Refining a minibinder against acyl-coenzyme A thioesterase 13

An aspartate projected from a helix of the target, offering a negative charge beside a stretch of largely nonpolar side chains. The target was acyl-coenzyme A thioesterase 13 from Euthyneura, possibly a single domain of it, and the binder was a helical protein of 86 residues. All structures and binding outcomes described here were computed, and none was checked by experiment.

Target sequence: MALKNGGKLTFEAMKVLVADRVKTQGFENIFNKIKVVSGGNGQCCCELQVSPNMLNAAGTLHGGVTASLVDAVSTYALFTVGNGKPGSSVDLNVSFLKPVKPEDVLEISAKTLSCGSRIAFSSVDIKNKATGQLVAQGRHTKFVG

Starting binder sequence: SLSAAARRRRERVVRELERMIRASEGQEDAESKARLRKELKAYIDKSGVSDEFKSDLMFLIRYALGSGDYSPERLIRNLRRYLALQ

The predicted pose of the binder on its target:
Amino acid sequence: MALKNGGKLTFEAMKVLVADRVKTQGFENIFNKIKVVSGGNGQCCCELQVSPNMLNAAGTLHGGVTASLVDAVSTYALFTVGNGKPGSSVDLNVSFLKPVKPEDVLEISAKTLSCGSRIAFSSVDIKNKATGQLVAQGRHTKFVG
Amino acid sequence: SLSAAARRRRERVVRELERMIRASEGQEDAESKARLRKELKAYIDKSGVSDEFKSDLMFLIRYALGSGDYSPERLIRNLRRYLALQ
């Protein structure tokens, strides 16, 4: 049978899509250096070197960037399951556990917790790559119907 | 593991998708995009490439056409990038 409902996105196709999204003039350009490390089966792991344009006035990672990473990387993970629609956010929740310094490299690990015909639920852990310490944790609920 | 014949078939498919997408430039209202999506799908369905390749192509196409900032050139570039990774 030919294609049905968008199907699953392979890791190679995910890399193409992510590169396109972060290189445009849109808001995702703030993390245009993001590197997709792995993906598939409702999961996506990315790495990001923090850069000066991501900092708040206190010189640590802006919480808005953290929240945007929860939003974006969970959406990338969702592309690998379900019908492939980007969906619309219903709820985005982020707990900020540790400050992130400009030298830090983030590891962003998203997984799809469930994906029905209309609603998808995801979780995201953001860690300091060098230490493995959890610096933020998020949940994302999307309408995908 | 992909044979030379299979690679050439994939190349022909992407070239034809490019031609079809370019032929639709300037016709980017919702009805025109829906029509293009159906035409691209019909071609891909009969193309003889693997189901995985078909699925990825259709994802990239549906995603691009569903975007508020749709650009035929960006879609073509992404299809070419995807082909190059195979």

The starting design met the target through its third and fourth helices. From the fourth, R74 and N78 engaged that aspartate, target D20. From the third, F59, L60 and Y63 gathered around target L17, while S55 and D56 made hydrogen bonds near target K8 and T10. Every substitution below was made in the binder and judged against the current lead, the best design up to that point.

The first variant, F59Y with R74I, was predicted to weaken binding greatly. F59 had rested against target L9, L17, F79 and G84, and R74 had formed a salt bridge with target D20. Tyrosine brought a hydroxyl toward a nonpolar surface, and isoleucine could not pair with a carboxylate. Either might have been responsible, and the variant could not be placed reliably on the target.

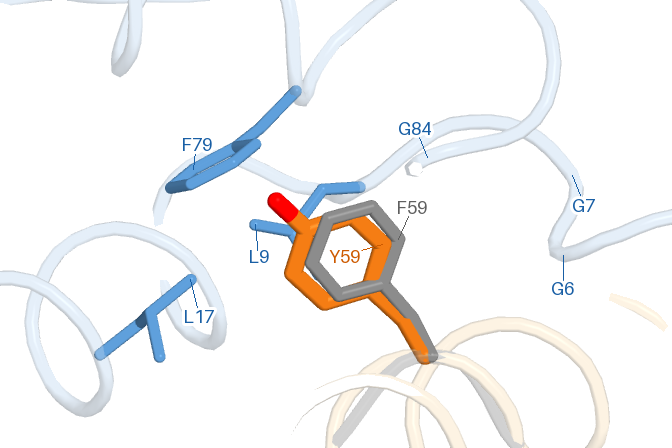
F59Y near target L9, L17, F79 and G84, with the variant laid onto the earlier design's pose; in the close-ups the old side chain is gray, the new one orange and target residues blue. In every panel, a dashed line is a polar contact in that particular model; the text goes by what most predictions agree on, which may be fewer bonds.

With S55V and R74H, the modelled association deteriorated sharply, leaving no dependable pose. Valine lacked the hydroxyl with which S55 could bond to the backbone of target K8. Histidine, shorter than arginine and usually neutral, was a doubtful partner for target D20. The two effects could not be separated.

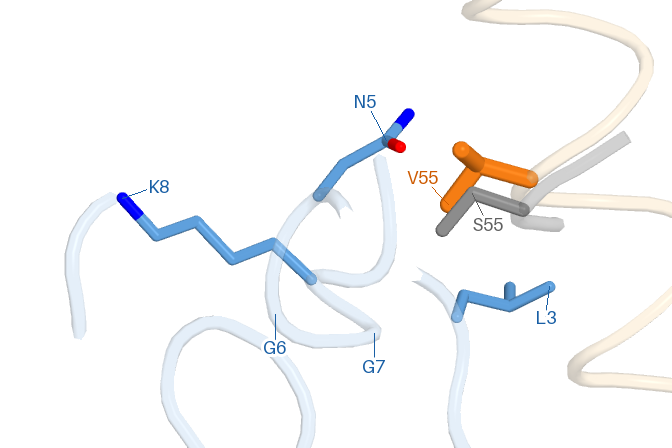
S55V beside target G6, G7 and K8.

With N78S in place, the binder was expected to bind about as well as before. N78, on the fourth helix, had lain against target V16 and D20 and hydrogen-bonded to the latter, whereas the shorter serine scarcely reached either. New contacts of binder L60 with target V16 and binder R81 with target A19 may have compensated. The substitution was not kept.

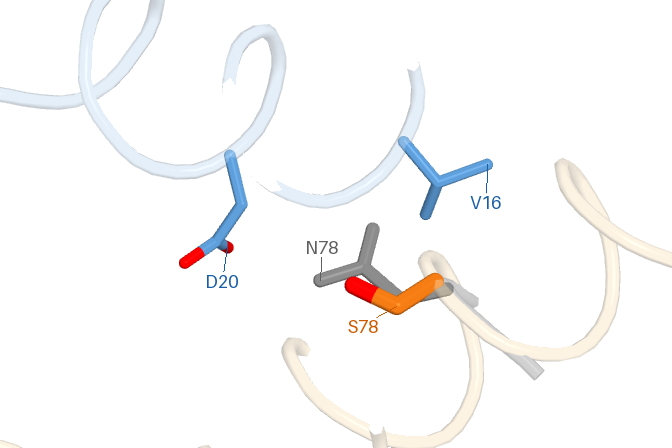
N78S with target V16 and D20.

The binder bearing D45E was predicted to hold the target about as well as the current lead. D45, on the second helix, had made no lasting contact. The longer glutamate reached target L3, but this brought no evident benefit, and the lead was unchanged.

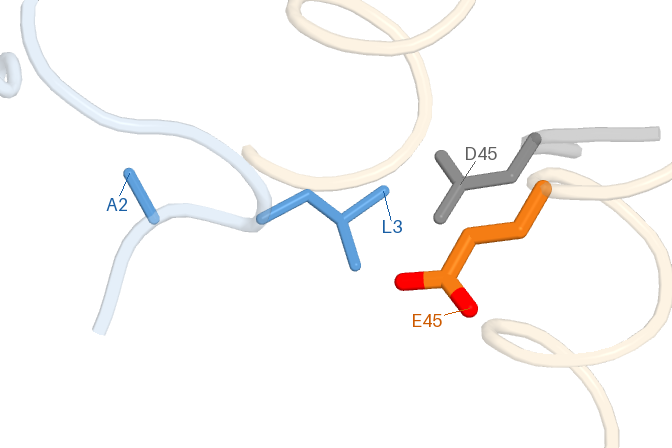
D45E near target A2 and L3.

The variant combining M58F and Y63L bound less strongly than the current lead in the calculation, and its position on the target was uncertain. M58 had not engaged the target steadily, but Y63 had covered target L17, R21 and F79 and hydrogen-bonded to R21. Leucine offered neither the ring nor the hydroxyl. That was a plausible cause, although the added bulk at position 58 could also have contributed.

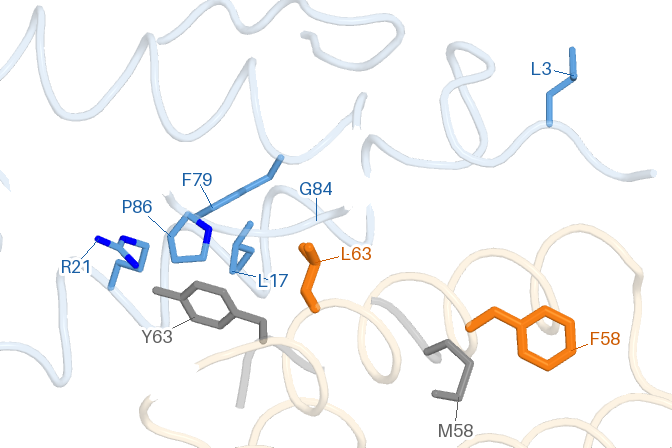
Y63L and M58F, with target residues including L17, R21 and F79.

R81M was predicted to leave binding essentially unchanged and was set aside. Methionine lay against target V16 as arginine had, suggesting that this contact depended on the length of the side chain more than its charge. Binder R77 also gained a salt bridge with target D20.

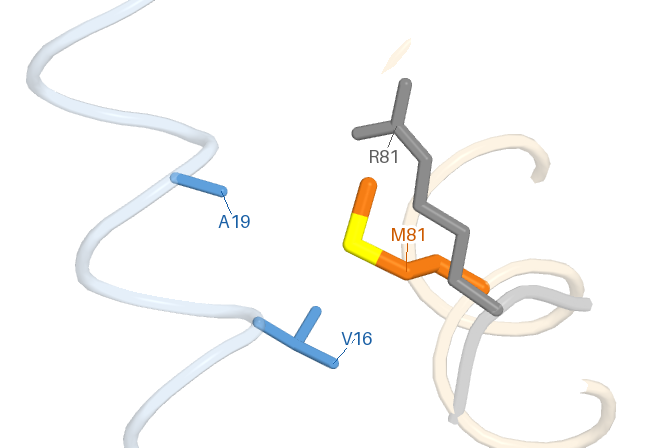
R81M with target V16 and A19.

With Y82W, the computed association became much poorer. Y82, on the fourth helix, had sat against target A13, where the target's small side chain allowed a ring to approach closely. The larger indole may not have fitted, though the model gave no trustworthy pose in which to confirm this.

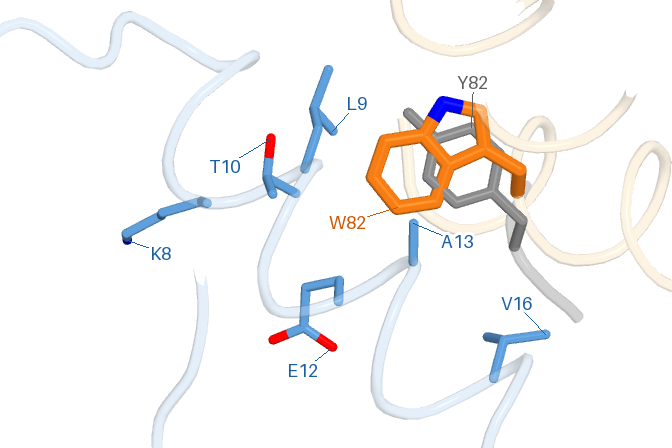
Y82W with target L9, E12, A13 and V16.

With K54V and R74Y in place, the binder was expected to bind far worse, and again no reliable arrangement emerged. K54 had had no regular partner on the target, while tyrosine at position 74 removed the charge facing target D20. Three different replacements of R74 had now accompanied large predicted losses. This pointed to the salt bridge, although each had come with a second substitution.

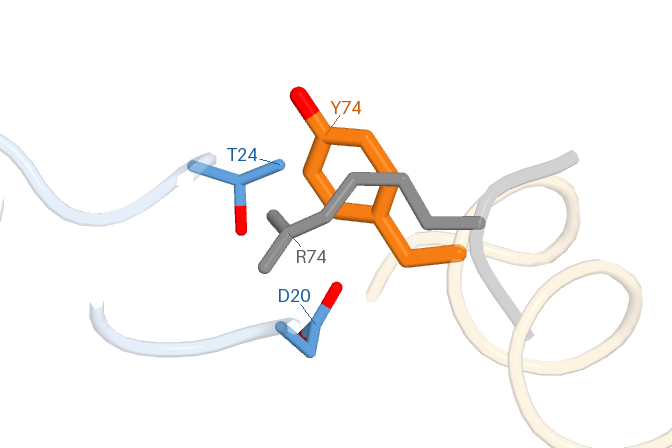
R74Y with target D20 and T24.

The binder bearing D45N matched the current lead in predicted binding and did not replace it. Neither aspartate nor asparagine engaged the target consistently, so the charge at this position appeared to matter little.

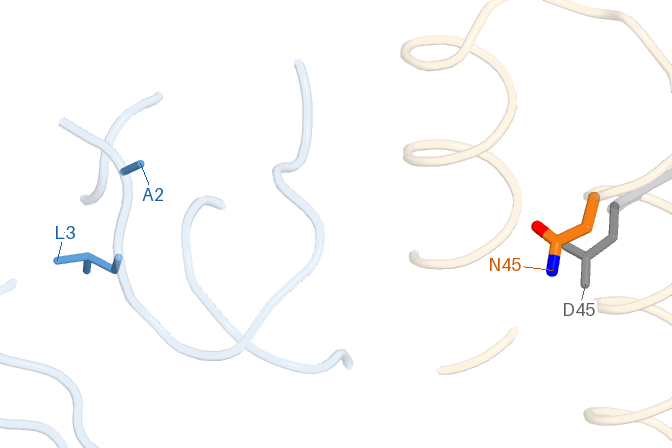
D45N near target A2 and L3.

The R62K variant bound about as strongly as the current lead in the model. R62, on the third helix, had only grazed the target's loops at G6 and N83, and lysine kept the charge but made no sustained contact. Binder R77 again paired with target D20, yet the variant earned no promotion.

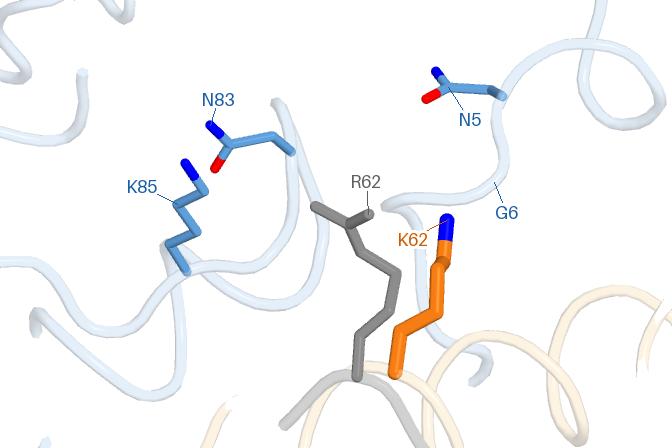
R62K near target G6, N83 and K85.

Together, L17I and Y82F were predicted to make little difference to binding and were not retained. Binder position 17, on the first helix, stayed clear of the target. Phenylalanine met target A13 as tyrosine had, and binder R74 now also lay against target D20. Considered alongside Y82W, this suggested that ring size mattered more than the hydroxyl in this design.

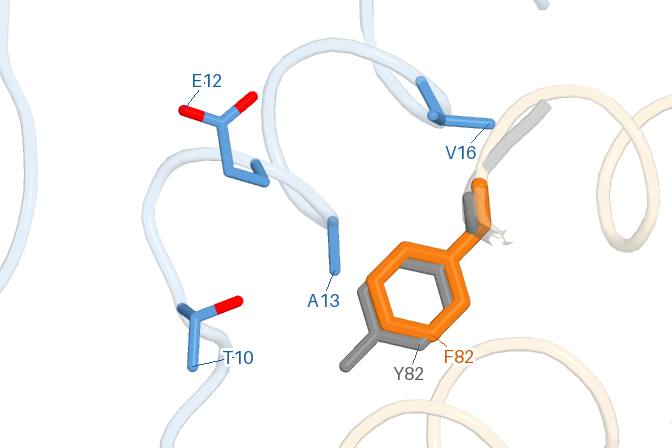
Y82F with target E12, A13 and V16.

With R62Q, the predicted association held, and the lead stayed the same. Glutamine gave up both the charge and the faint contacts with target G6 and N83. As with lysine, there seemed to be little to lose here.

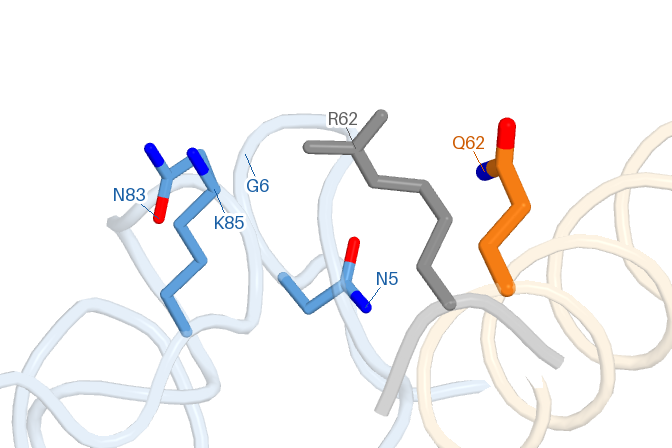
R62Q near target G6, N83 and K85.

With D56H in place, the binder was expected to bind much less well. D56, on the third helix, had hydrogen-bonded to both the side chain and backbone of target T10 while pressing against T10 and A13. No convincing pose was found with histidine, which might have disrupted those bonds or crowded the target's helix.

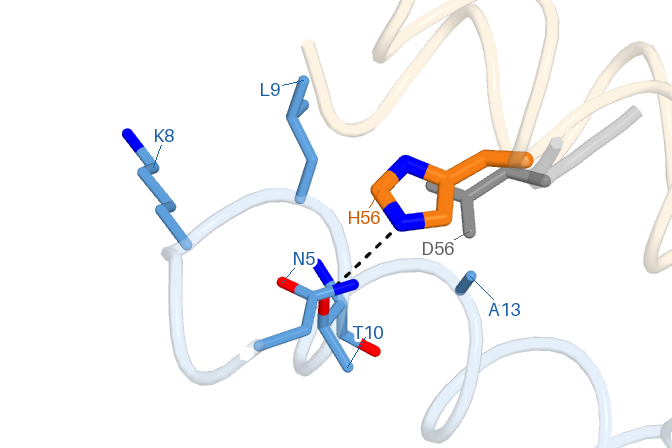
D56H with target L9, T10 and A13.

The binder bearing D56A was predicted to grip the target better than the current lead, and it took over that role. Alanine abandoned the hydrogen bonds to target T10 and only brushed L9 and A13, and the binder shifted. Binder E52 moved from target T10 to L9, binder L60 reached target A13, and binder R77 formed a salt bridge with target D20, while binder F59 left target L9 and G84. Since the hydrogen bonds proved dispensable, bulk became the likelier explanation for the histidine result. A small side chain apparently let the helix settle into a more favorable position.

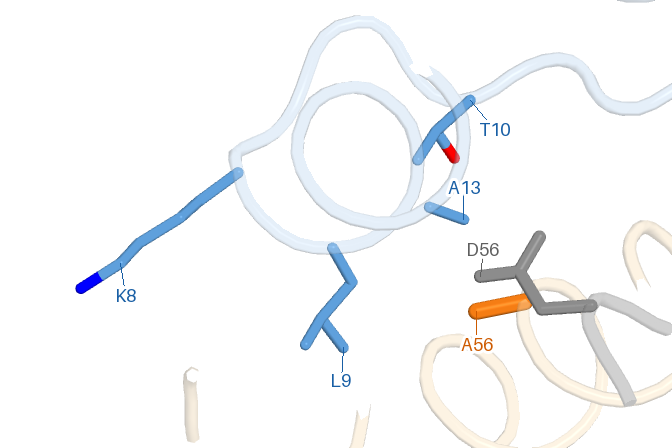
D56A with target L9, T10 and A13.

The F59M variant, built on D56A, bound more strongly still in the calculation and became the current lead. In the shifted pose, F59 had touched target A13, L17 and F79. Methionine kept these partners and added T10, M14 and T80. Binder E52 also came against target G7 and hydrogen-bonded to the backbone of K8 and L9. A flexible nonpolar chain probably followed the surface between the target's helices better than a rigid ring could.

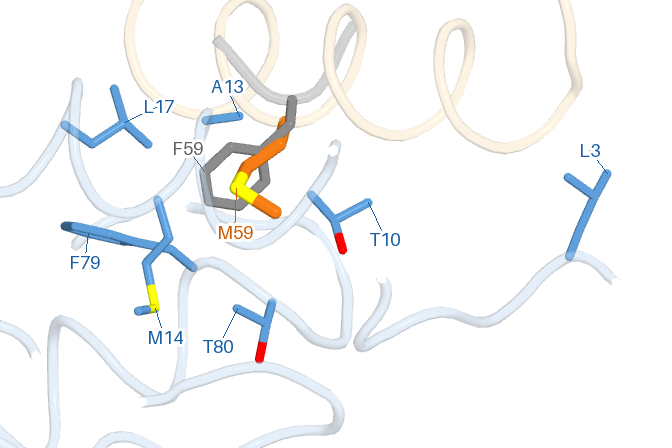
F59M with target T10, A13, M14, L17, F79 and T80.

N78S, introduced into this lead, was predicted to weaken binding greatly and was dropped. As before, serine lost the hydrogen bond to target D20 and hardly reached V16 or D20. This time, contacts at the other end of the site also disappeared: binder E52 with target G7, binder F53 with target L9, and binder A56 with target T10. Binder L85 gained a contact with target E12. The shifted binder seemed to rely on N78 as the starting design had not, showing that tolerance of a substitution can depend on its background.

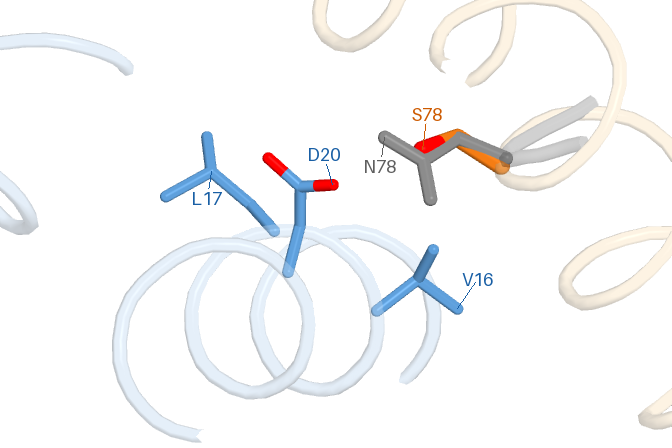
N78S with target V16, L17 and D20.

With D45E and A64I, the modelled association improved, and both were carried forward. Position 45 had no stable target contact before or after. On the third helix, however, isoleucine reached target L17, which alanine had not steadily touched. Binder Y63 left target R21, came against G82 and hydrogen-bonded to the backbone of L78 and N83, while binder A56 lost its contact with target T10. The added nonpolar packing made A64I the likelier contributor, especially as D45E had earlier been neutral, but A64I was never tested alone.

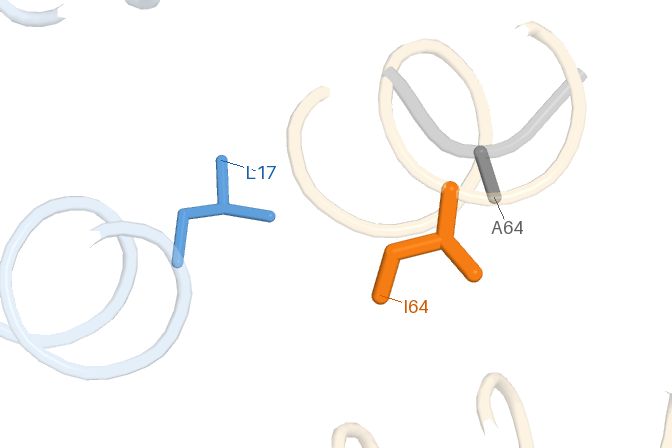
A64I beside target L17.

This variant was the best design overall. It carried D45E, D56A, F59M and A64I, had a confidently modelled interface, and was predicted to bind far better than the starting design.

Final binder sequence: SLSAAARRRRERVVRELERMIRASEGQEDAESKARLRKELKAYIEKSGVSDEFKSALMMLIRYILGSGDYSPERLIRNLRRYLALQ

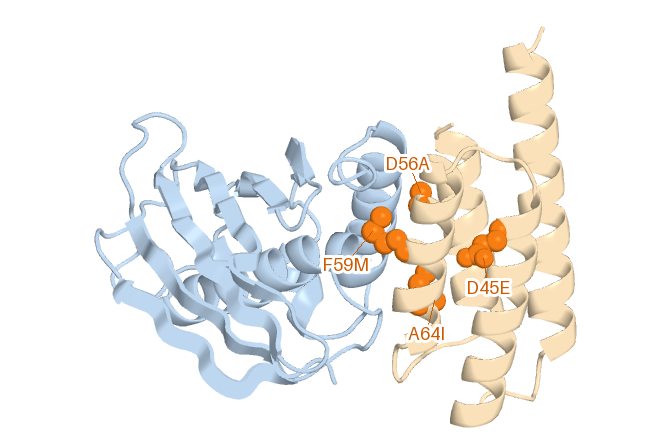
The final complex, with the target in pale blue, the binder in pale orange and side chains that differ from the start as orange spheres.

The predictions favored a nonpolar center built around target A13, V16, L17 and F79, covered by a flexible methionine at binder position 59 and aliphatic side chains at 60 and 64. They favored a small residue at 56 over either aspartate or histidine. Aromatic rings flanked this center: Y63 bonded to the target backbone at L78, N83 and G84, and Y82 lay across target L9, E12, A13 and V16, bonding to the backbone of L9. Binder E52 held the backbone of target K8 and L9 at one end of the site.

At the other end, the predictions favored meeting target D20 with positive charge from binder R74 and R77 and a hydrogen bond from N78. Positions 45, 62 and 81 tolerated the substitutions tried. The changes to avoid were histidine at 56, tryptophan at 82 and, in the shifted pose, serine at 78. On the less direct evidence of paired substitutions, the predictions also favored keeping R74 and Y63.